Designing a minibinder against the toxin Doc

A phenylalanine, set beside a histidine near the end of a helix, is the most distinctive residue of this site on the toxin Doc from Kitasatospora phosalacinea. Around it lie leucines, valines and several charged side chains. Everything said here about binding comes from computed structures and outcomes, with nothing measured.

Target sequence, possibly one domain of the protein: MTVHLALDDIVAVTGDEHLVKDAGVLESALHRPQSAMFGVESYPDVWEKAAALADSLANNHPLHDRNKRTAYEAVLLFLHFNDEPFRLPEDPDAPGEHMVAVATHRFAGIPEAAGALRTLLGR

Starting minibinder, 81 residues: SKEIKEKIKAFMKLVKDVEKKAEGEDKKKAEKIYNNLSDFLKGKPPKLIARLEILAGYSLMKRFGVPEADNFAELAEEVSQ

Predicted complex (target, then binder):
Amino acid sequence: MTVHLALDDIVAVTGDEHLVKDAGVLESALHRPQSAMFGVESYPDVWEKAAALADSLANNHPLHDRNKRTAYEAVLLFLHFNDEPFRLPEDPDAPGEHMVAVATHRFAGIPEAAGALRTLLGR
Amino acid sequence: SKEIKEKIKAFMKLVKDVEKKAEGEDKKKAEKIYNNLSDFLKGKPPKLIARLEILAGYSLMKRFGVPEADNFAELAEEVSQ
Repeated sequence: MTVHLALDDIVAVTGDEHLVKDAGVLESALHRPQSAMFGVESYPDVWEKAAALADSLANNHPLHDRNKRTAYEAVLLFLHFNDEPFRLPEDPDAPGEHMVAVATHRFAGIPEAAGALRTLLGR
Repeated sequence: SKEIKEKIKAFMKLVKDVEKKAEGEDKKKAEKIYNNLSDFLKGKPPKLIARLEILAGYSLMKRFGVPEADNFAELAEEVSQ
């Protein structure tokens, strides 16, 4: 039973409700991890769910600014709400480099992005 | 550090009050925030995660009209140091 983020969680993460550019795009991005077709989840693995969340927040631009930074912090909150252990990287630039890779489509798809996300967070 | 831990315990009591009023996803989030901050007091999650939980809890308290929430407006930054 996965705990999903809502718009208010993103507002809390940003600290600024006025940063939300398009609430509909934001809601769609937040819903993506629970996408299913004929009862089959598109992202059954929690790390794929987190990667799908990050991809949509970073690339669909629901916010005026900070979409990549917010995507990363949302991933951390999502994993923590779902009791998934992880370790923050020691390199302070590694999270940003990962999110640039997401935003510039360097991963072939969500499974590959999820694998990179695990590596980033020591999993 | 002792002062911040006591502030976190007081904040957690308010989160529990929200949990009792809340339903559905808000209730699940309040439960998780409470448990994760309890784990933080035991030294488990990193300060960044505790900061995120405090910000989410504060936002939830404001939405539920908890007037004491304003006493904790700076707690997330205090935990982050």

The starting design met the target mainly through its second and third helices. From helix 2, Lys29, Lys32 and Ile33 gathered around the target's Phe81, while Asn36 lay against the target's His80. From helix 3, Leu48, Leu52 and Leu55 covered a surface that included the target's Ala12, Leu76 and Leu88. Each candidate carried one mutation in the binder and was compared with the best design so far.

1. E53S made the modelled interaction much stronger. Glu53, on binder helix 3, had rested against the target's His80, which the short serine only grazed. Nearby, the binder's Lys32 gained a backbone hydrogen bond to His80 and its Leu52 reached the target's Val13, although its Ile49 lost contact with His80. Removing a long, charged side chain may have let the helices settle more comfortably around the histidine. This became the best design so far.

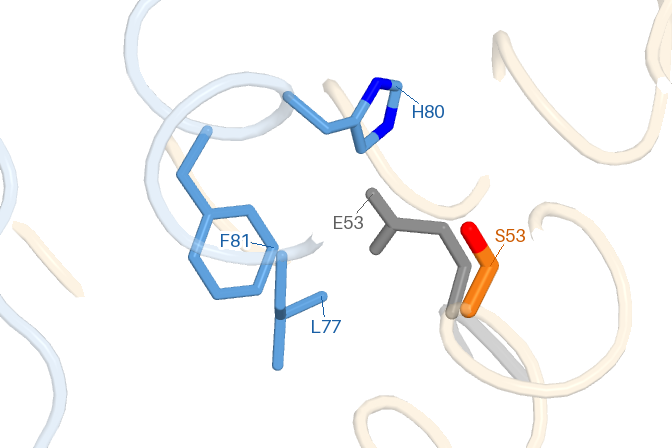
E53S beside the target's Leu77, His80 and Phe81, with the old side chain in gray, the new one in orange and target residues in blue. Dashes in these pictures mark polar contacts in a single prediction; the text goes by what most predictions agree on, which may be fewer bonds.

2. With L55F, the modelled interaction became far weaker. Leu55, on binder helix 3, lay against the target's Ala12 and Val13, and phenylalanine touched the same pair. The contacts alone did not explain the loss, but a broad, rigid ring may have fitted poorly against these small side chains. Leucine was kept.

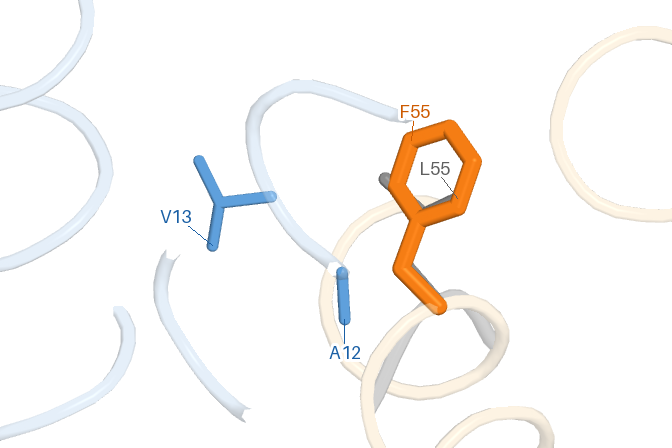
L55F next to the target's Ala12 and Val13.

3. L55V weakened the modelled interaction. Valine also retained the contacts with the target's Ala12 and Val13, though it is shorter and branches closer to the backbone. Since a larger and a smaller hydrophobic residue both fared worse, the position probably depended on leucine's particular reach and shape. Leu55 stayed.

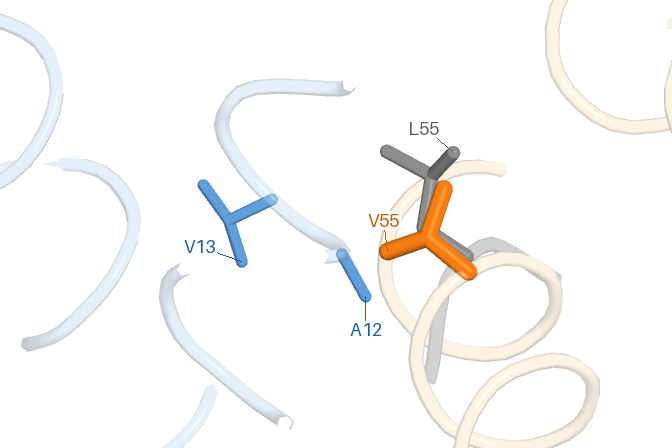
L55V with the target's Ala12 and Val13.

4. A much weaker modelled interaction followed A56K. Ala56, on binder helix 3, had only brushed the target's Ala12, Leu77 and Phe81. With lysine, the binder could not be placed reliably, so the new contacts were unknown. A long, charged side chain would plausibly be hard to accommodate in such a close, nonpolar space. The mutation was discarded.

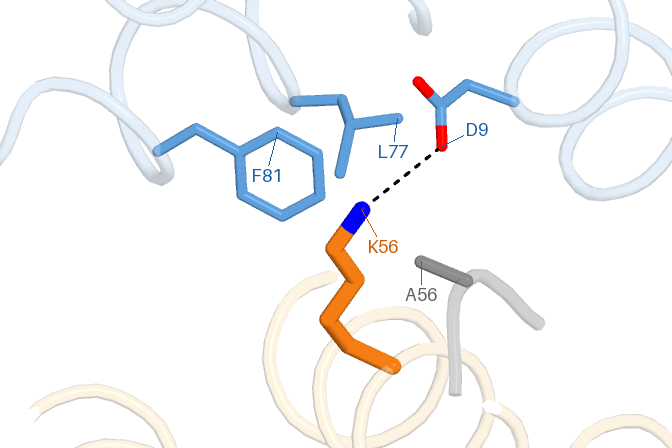
A56K near the target's Asp9, Leu77 and Phe81.

5. P46A left the modelled interaction about as strong as before. Pro46, in the binder loop leading into helix 3, had leaned on the target's Leu88, whereas alanine made no consistent contact. That touch at the edge of the interface apparently contributed little. With nothing gained, proline remained.

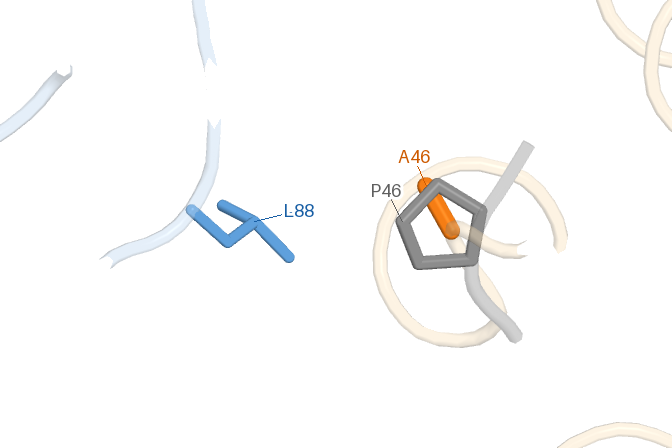
P46A and the target's Leu88.

6. After E25D, the modelled interaction was essentially unchanged. Glu25, on binder helix 2, had formed a hydrogen bond to the backbone of the target's His4. Aspartate, with the same charge but one carbon fewer, gave up that bond and lay against the target's Val3. Either the bond was worth little or the new contact made up for it. Glu25 was retained.

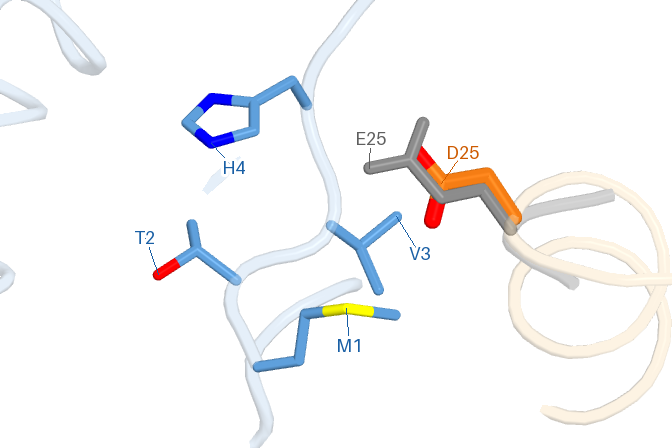
E25D beside the target's Met1, Thr2, Val3 and His4.

7. A56F sharply weakened the modelled interaction. Where alanine had made only glancing contact, phenylalanine pressed on the target's Asp9, Ala12, Val13, Leu77 and Phe81. Elsewhere, the binder's Lys32 lost its backbone hydrogen bond to the target's His80 and its packing on Asp83, and the binder's Leu52 left the target's Leu76. The ring seems to have wedged the partners apart. Together with the lysine result, this pointed to a lack of room whatever the chemistry, and Ala56 stayed.

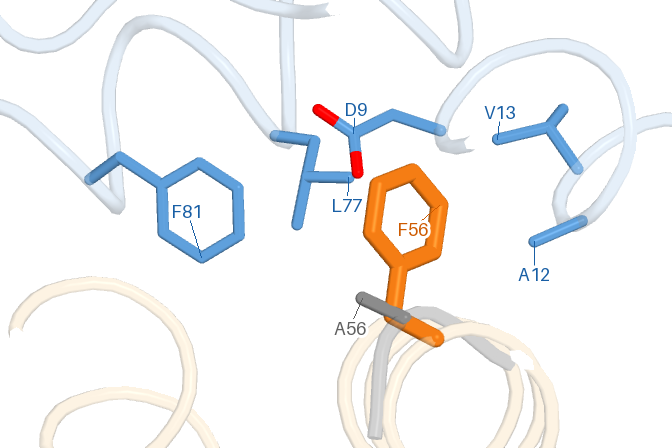
A56F among the target's Asp9, Ala12, Val13, Leu77 and Phe81.

8. The modelled interaction grew weaker with L48Y. Leu48, early in binder helix 3, sat against the target's Leu76 and Leu88. Tyrosine kept both contacts and added packing and a hydrogen bond with the target's Glu73. However, the backbone bond from the binder's Lys32 to the target's His80 disappeared, as did the contact between the binder's Leu52 and the target's Val13. The larger residue may have shifted the binder at a cost its new bond could not repay. It was not adopted.

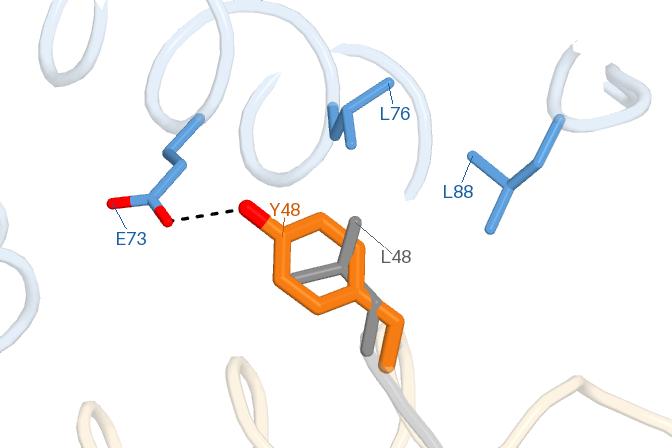
L48Y with the target's Glu73, Leu76 and Leu88.

9. K29L left the modelled interaction far weaker. Lys29, on binder helix 2, had lain across the target's Val3 and Phe81, formed a hydrogen bond to the backbone of His4 and made a salt bridge with Asp9. The leucine version yielded no dependable arrangement of the complex. Leucine can mimic lysine's hydrocarbon stem but not its charged tip, so those polar links were probably important for positioning the binder. Lysine was kept.

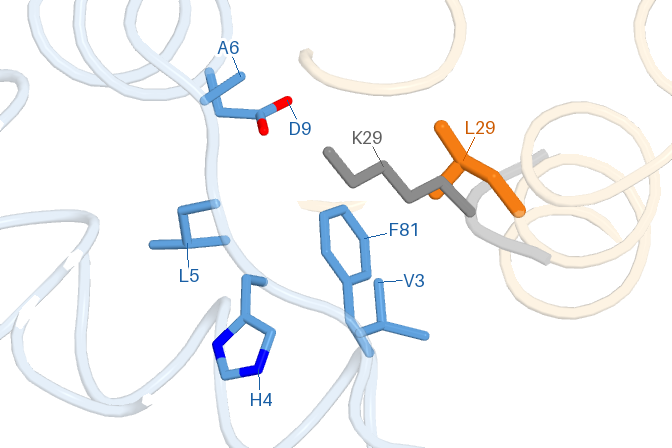
K29L near the target's Val3, His4, Leu5, Ala6, Asp9 and Phe81.

10. K32R strengthened the modelled interaction. Lys32, on binder helix 2, had touched the target's His80, Phe81 and Asp83, with a backbone hydrogen bond to His80 and a salt bridge to Asp83. Arginine preserved both polar links and, although it no longer packed on His80, added a hydrogen bond to the backbone of Phe81. Its guanidinium group offers several hydrogen bond donors, which likely suited the exposed carbonyls at the end of the target helix. Arg32 joined Ser53 in the best design so far.

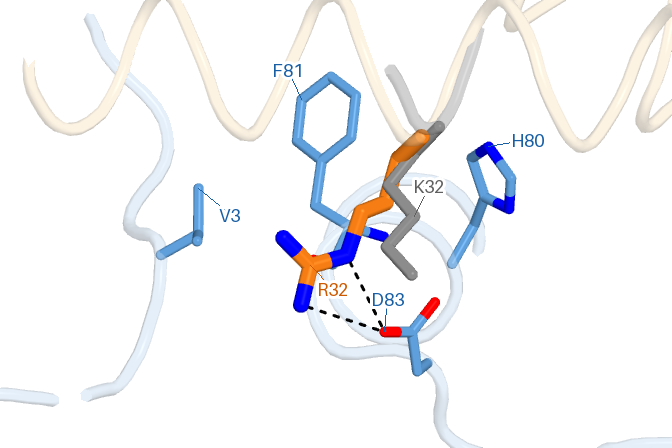
K32R beside the target's Val3, His80, Phe81 and Asp83.

11. K28I produced a stronger modelled interaction. On binder helix 2, both the old lysine and the new isoleucine rested on the target's Val3. In addition, the binder's Glu25 now touched Val3, and its Arg32 packed against the target's His80. A compact, hydrophobic side chain was probably a better partner for valine than a flexible, charged one. Ile28 was carried forward.

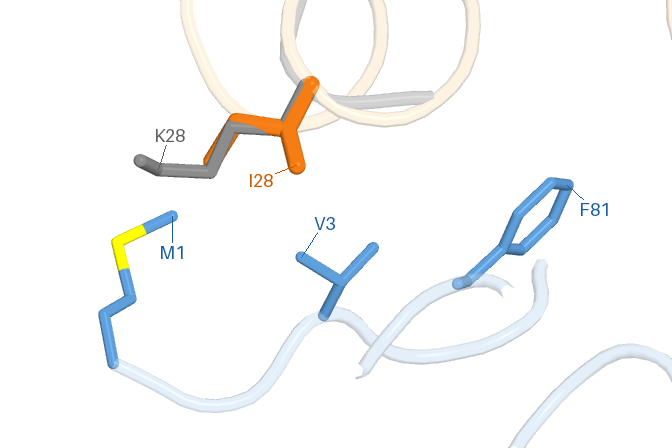
K28I with the target's Met1, Val3 and Phe81.

12. With Y58K, the modelled interaction got stronger. Neither tyrosine nor lysine at this position on binder helix 3 was in steady contact with the target, so the contacts did not account for the gain. Lysine may have favored the binder's helix, or its charge may have complemented the target's acidic residues from a distance, but both ideas are conjecture. Lys58 entered the best design so far.

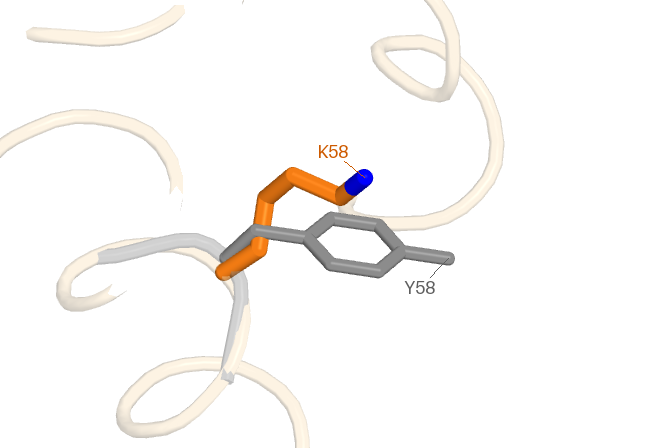
Y58K, with no target residue close enough to be drawn.

13. E25W made no appreciable difference to the modelled interaction. Glu25 had touched the target's Val3 and bonded to the backbone of His4. Tryptophan instead formed a hydrogen bond to the backbone of the target's Thr2 and spread over Val3, His4 and Gln34. As with aspartate, different contacts gave a similar result, suggesting a tolerant position on the rim. Glutamate was left in place.

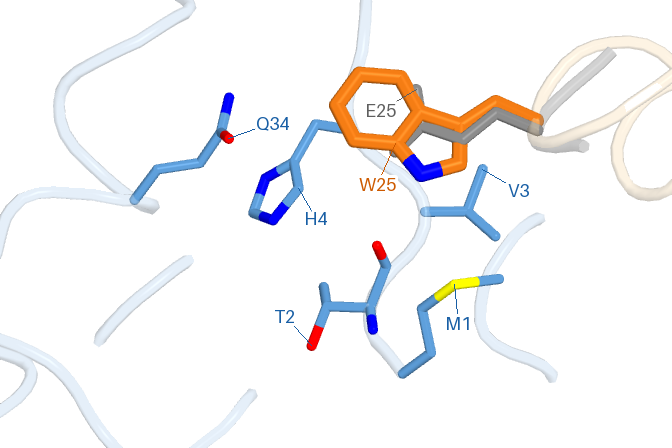
E25W near the target's Met1, Thr2, Val3, His4 and Gln34.

14. L48V gave a weaker modelled interaction. Leucine had spanned the target's Leu76 and Leu88, but the shorter valine reached only Leu76. Losing that hydrophobic contact was the likely cause. Taken with the tyrosine result, this suggested that leucine was long enough to cover the patch without disturbing the rest of the interface. Leu48 remained.

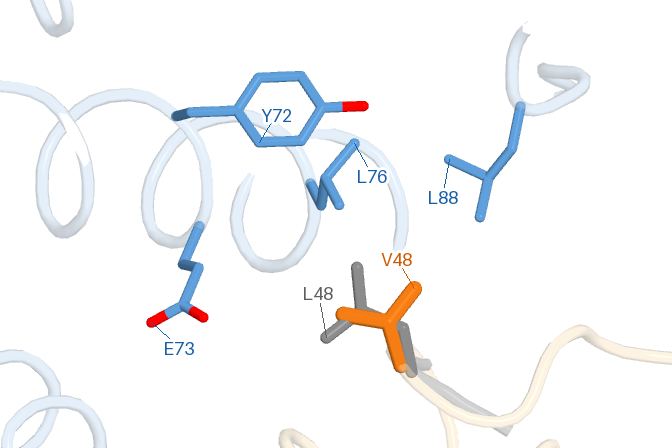
L48V with the target's Tyr72, Glu73, Leu76 and Leu88.

15. The modelled interaction became much weaker with R32L. Leucine kept the backbone hydrogen bond to the target's His80 and the packing on His80 and Phe81. It lacked arginine's hydrogen bond to the Phe81 backbone and its contact with Asp83, and a new bond from the binder's Ser59 to the backbone of the target's Asp8 did not compensate. Lysine and arginine had both reached Asp83, so a long, positive side chain appeared to matter here. Arg32 was retained.

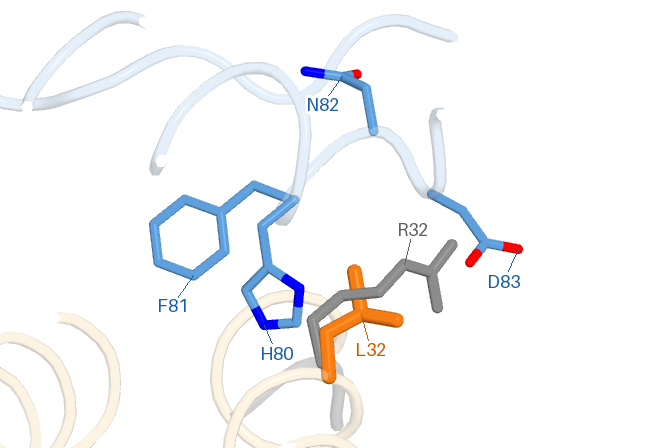
R32L beside the target's His80, Phe81, Asn82 and Asp83.

16. I33A greatly weakened the modelled interaction. Ile33, on binder helix 2, had sat against the target's Phe81, while alanine merely skimmed His80. The binder's Ala56 gained contact with Phe81, but its Glu25 lost the bond to the target's His4 backbone, and its Ile49 and Leu52 came away from the target's Leu76 and Val13, respectively. Removing bulk beside the ring probably left a gap that unsettled both binder helices. Isoleucine was kept.

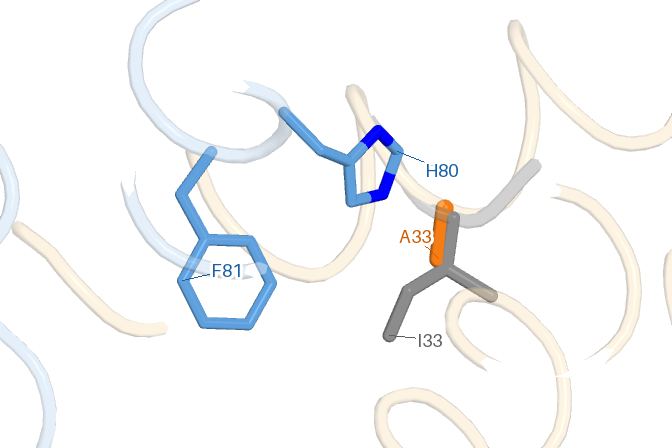
I33A next to the target's His80 and Phe81.

The best design overall carried K28I/K32R/E53S/Y58K. Its modelled interaction was much stronger than that of the starting design, and its interface was predicted with confidence.

Final sequence: SKEIKEKIKAFMKLVKDVEKKAEGEDKIKAERIYNNLSDFLKGKPPKLIARLSILAGKSLMKRFGVPEADNFAELAEEVSQ

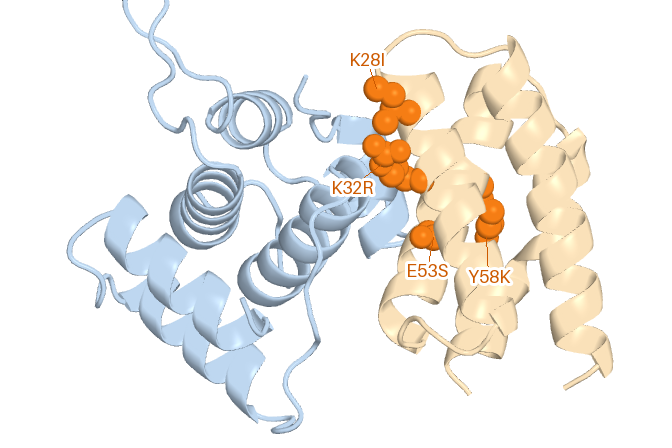
The final complex, with the target in pale blue, the binder in pale orange and the side chains that differ from the start as orange spheres.

For this target, the predictions favored a close fit around His80 and Phe81. On binder helix 2, that meant hydrophobic bulk at Ile33 against the phenylalanine, flanked by long, positive side chains: Lys29 toward the target's Asp9 and His4 backbone, and Arg32 toward its Phe81 backbone and Asp83. Isoleucine was preferred to lysine at binder position 28, over the target's Val3.

On binder helix 3, the predictions favored leucine at position 48, across the target's Leu76 and Leu88, and at position 55, against its Val13. They preferred small residues at positions 53 and 56, serine and alanine respectively, and lysine over tyrosine at position 58, for reasons that remained unclear. Binder positions 25 and 46 tolerated the changes tried. The changes to avoid, by these predictions, were enlarging Ala56, shrinking Ile33, exchanging Leu48 or Leu55 for an aromatic residue or valine, and replacing the positive side chain at 29 or 32 with leucine.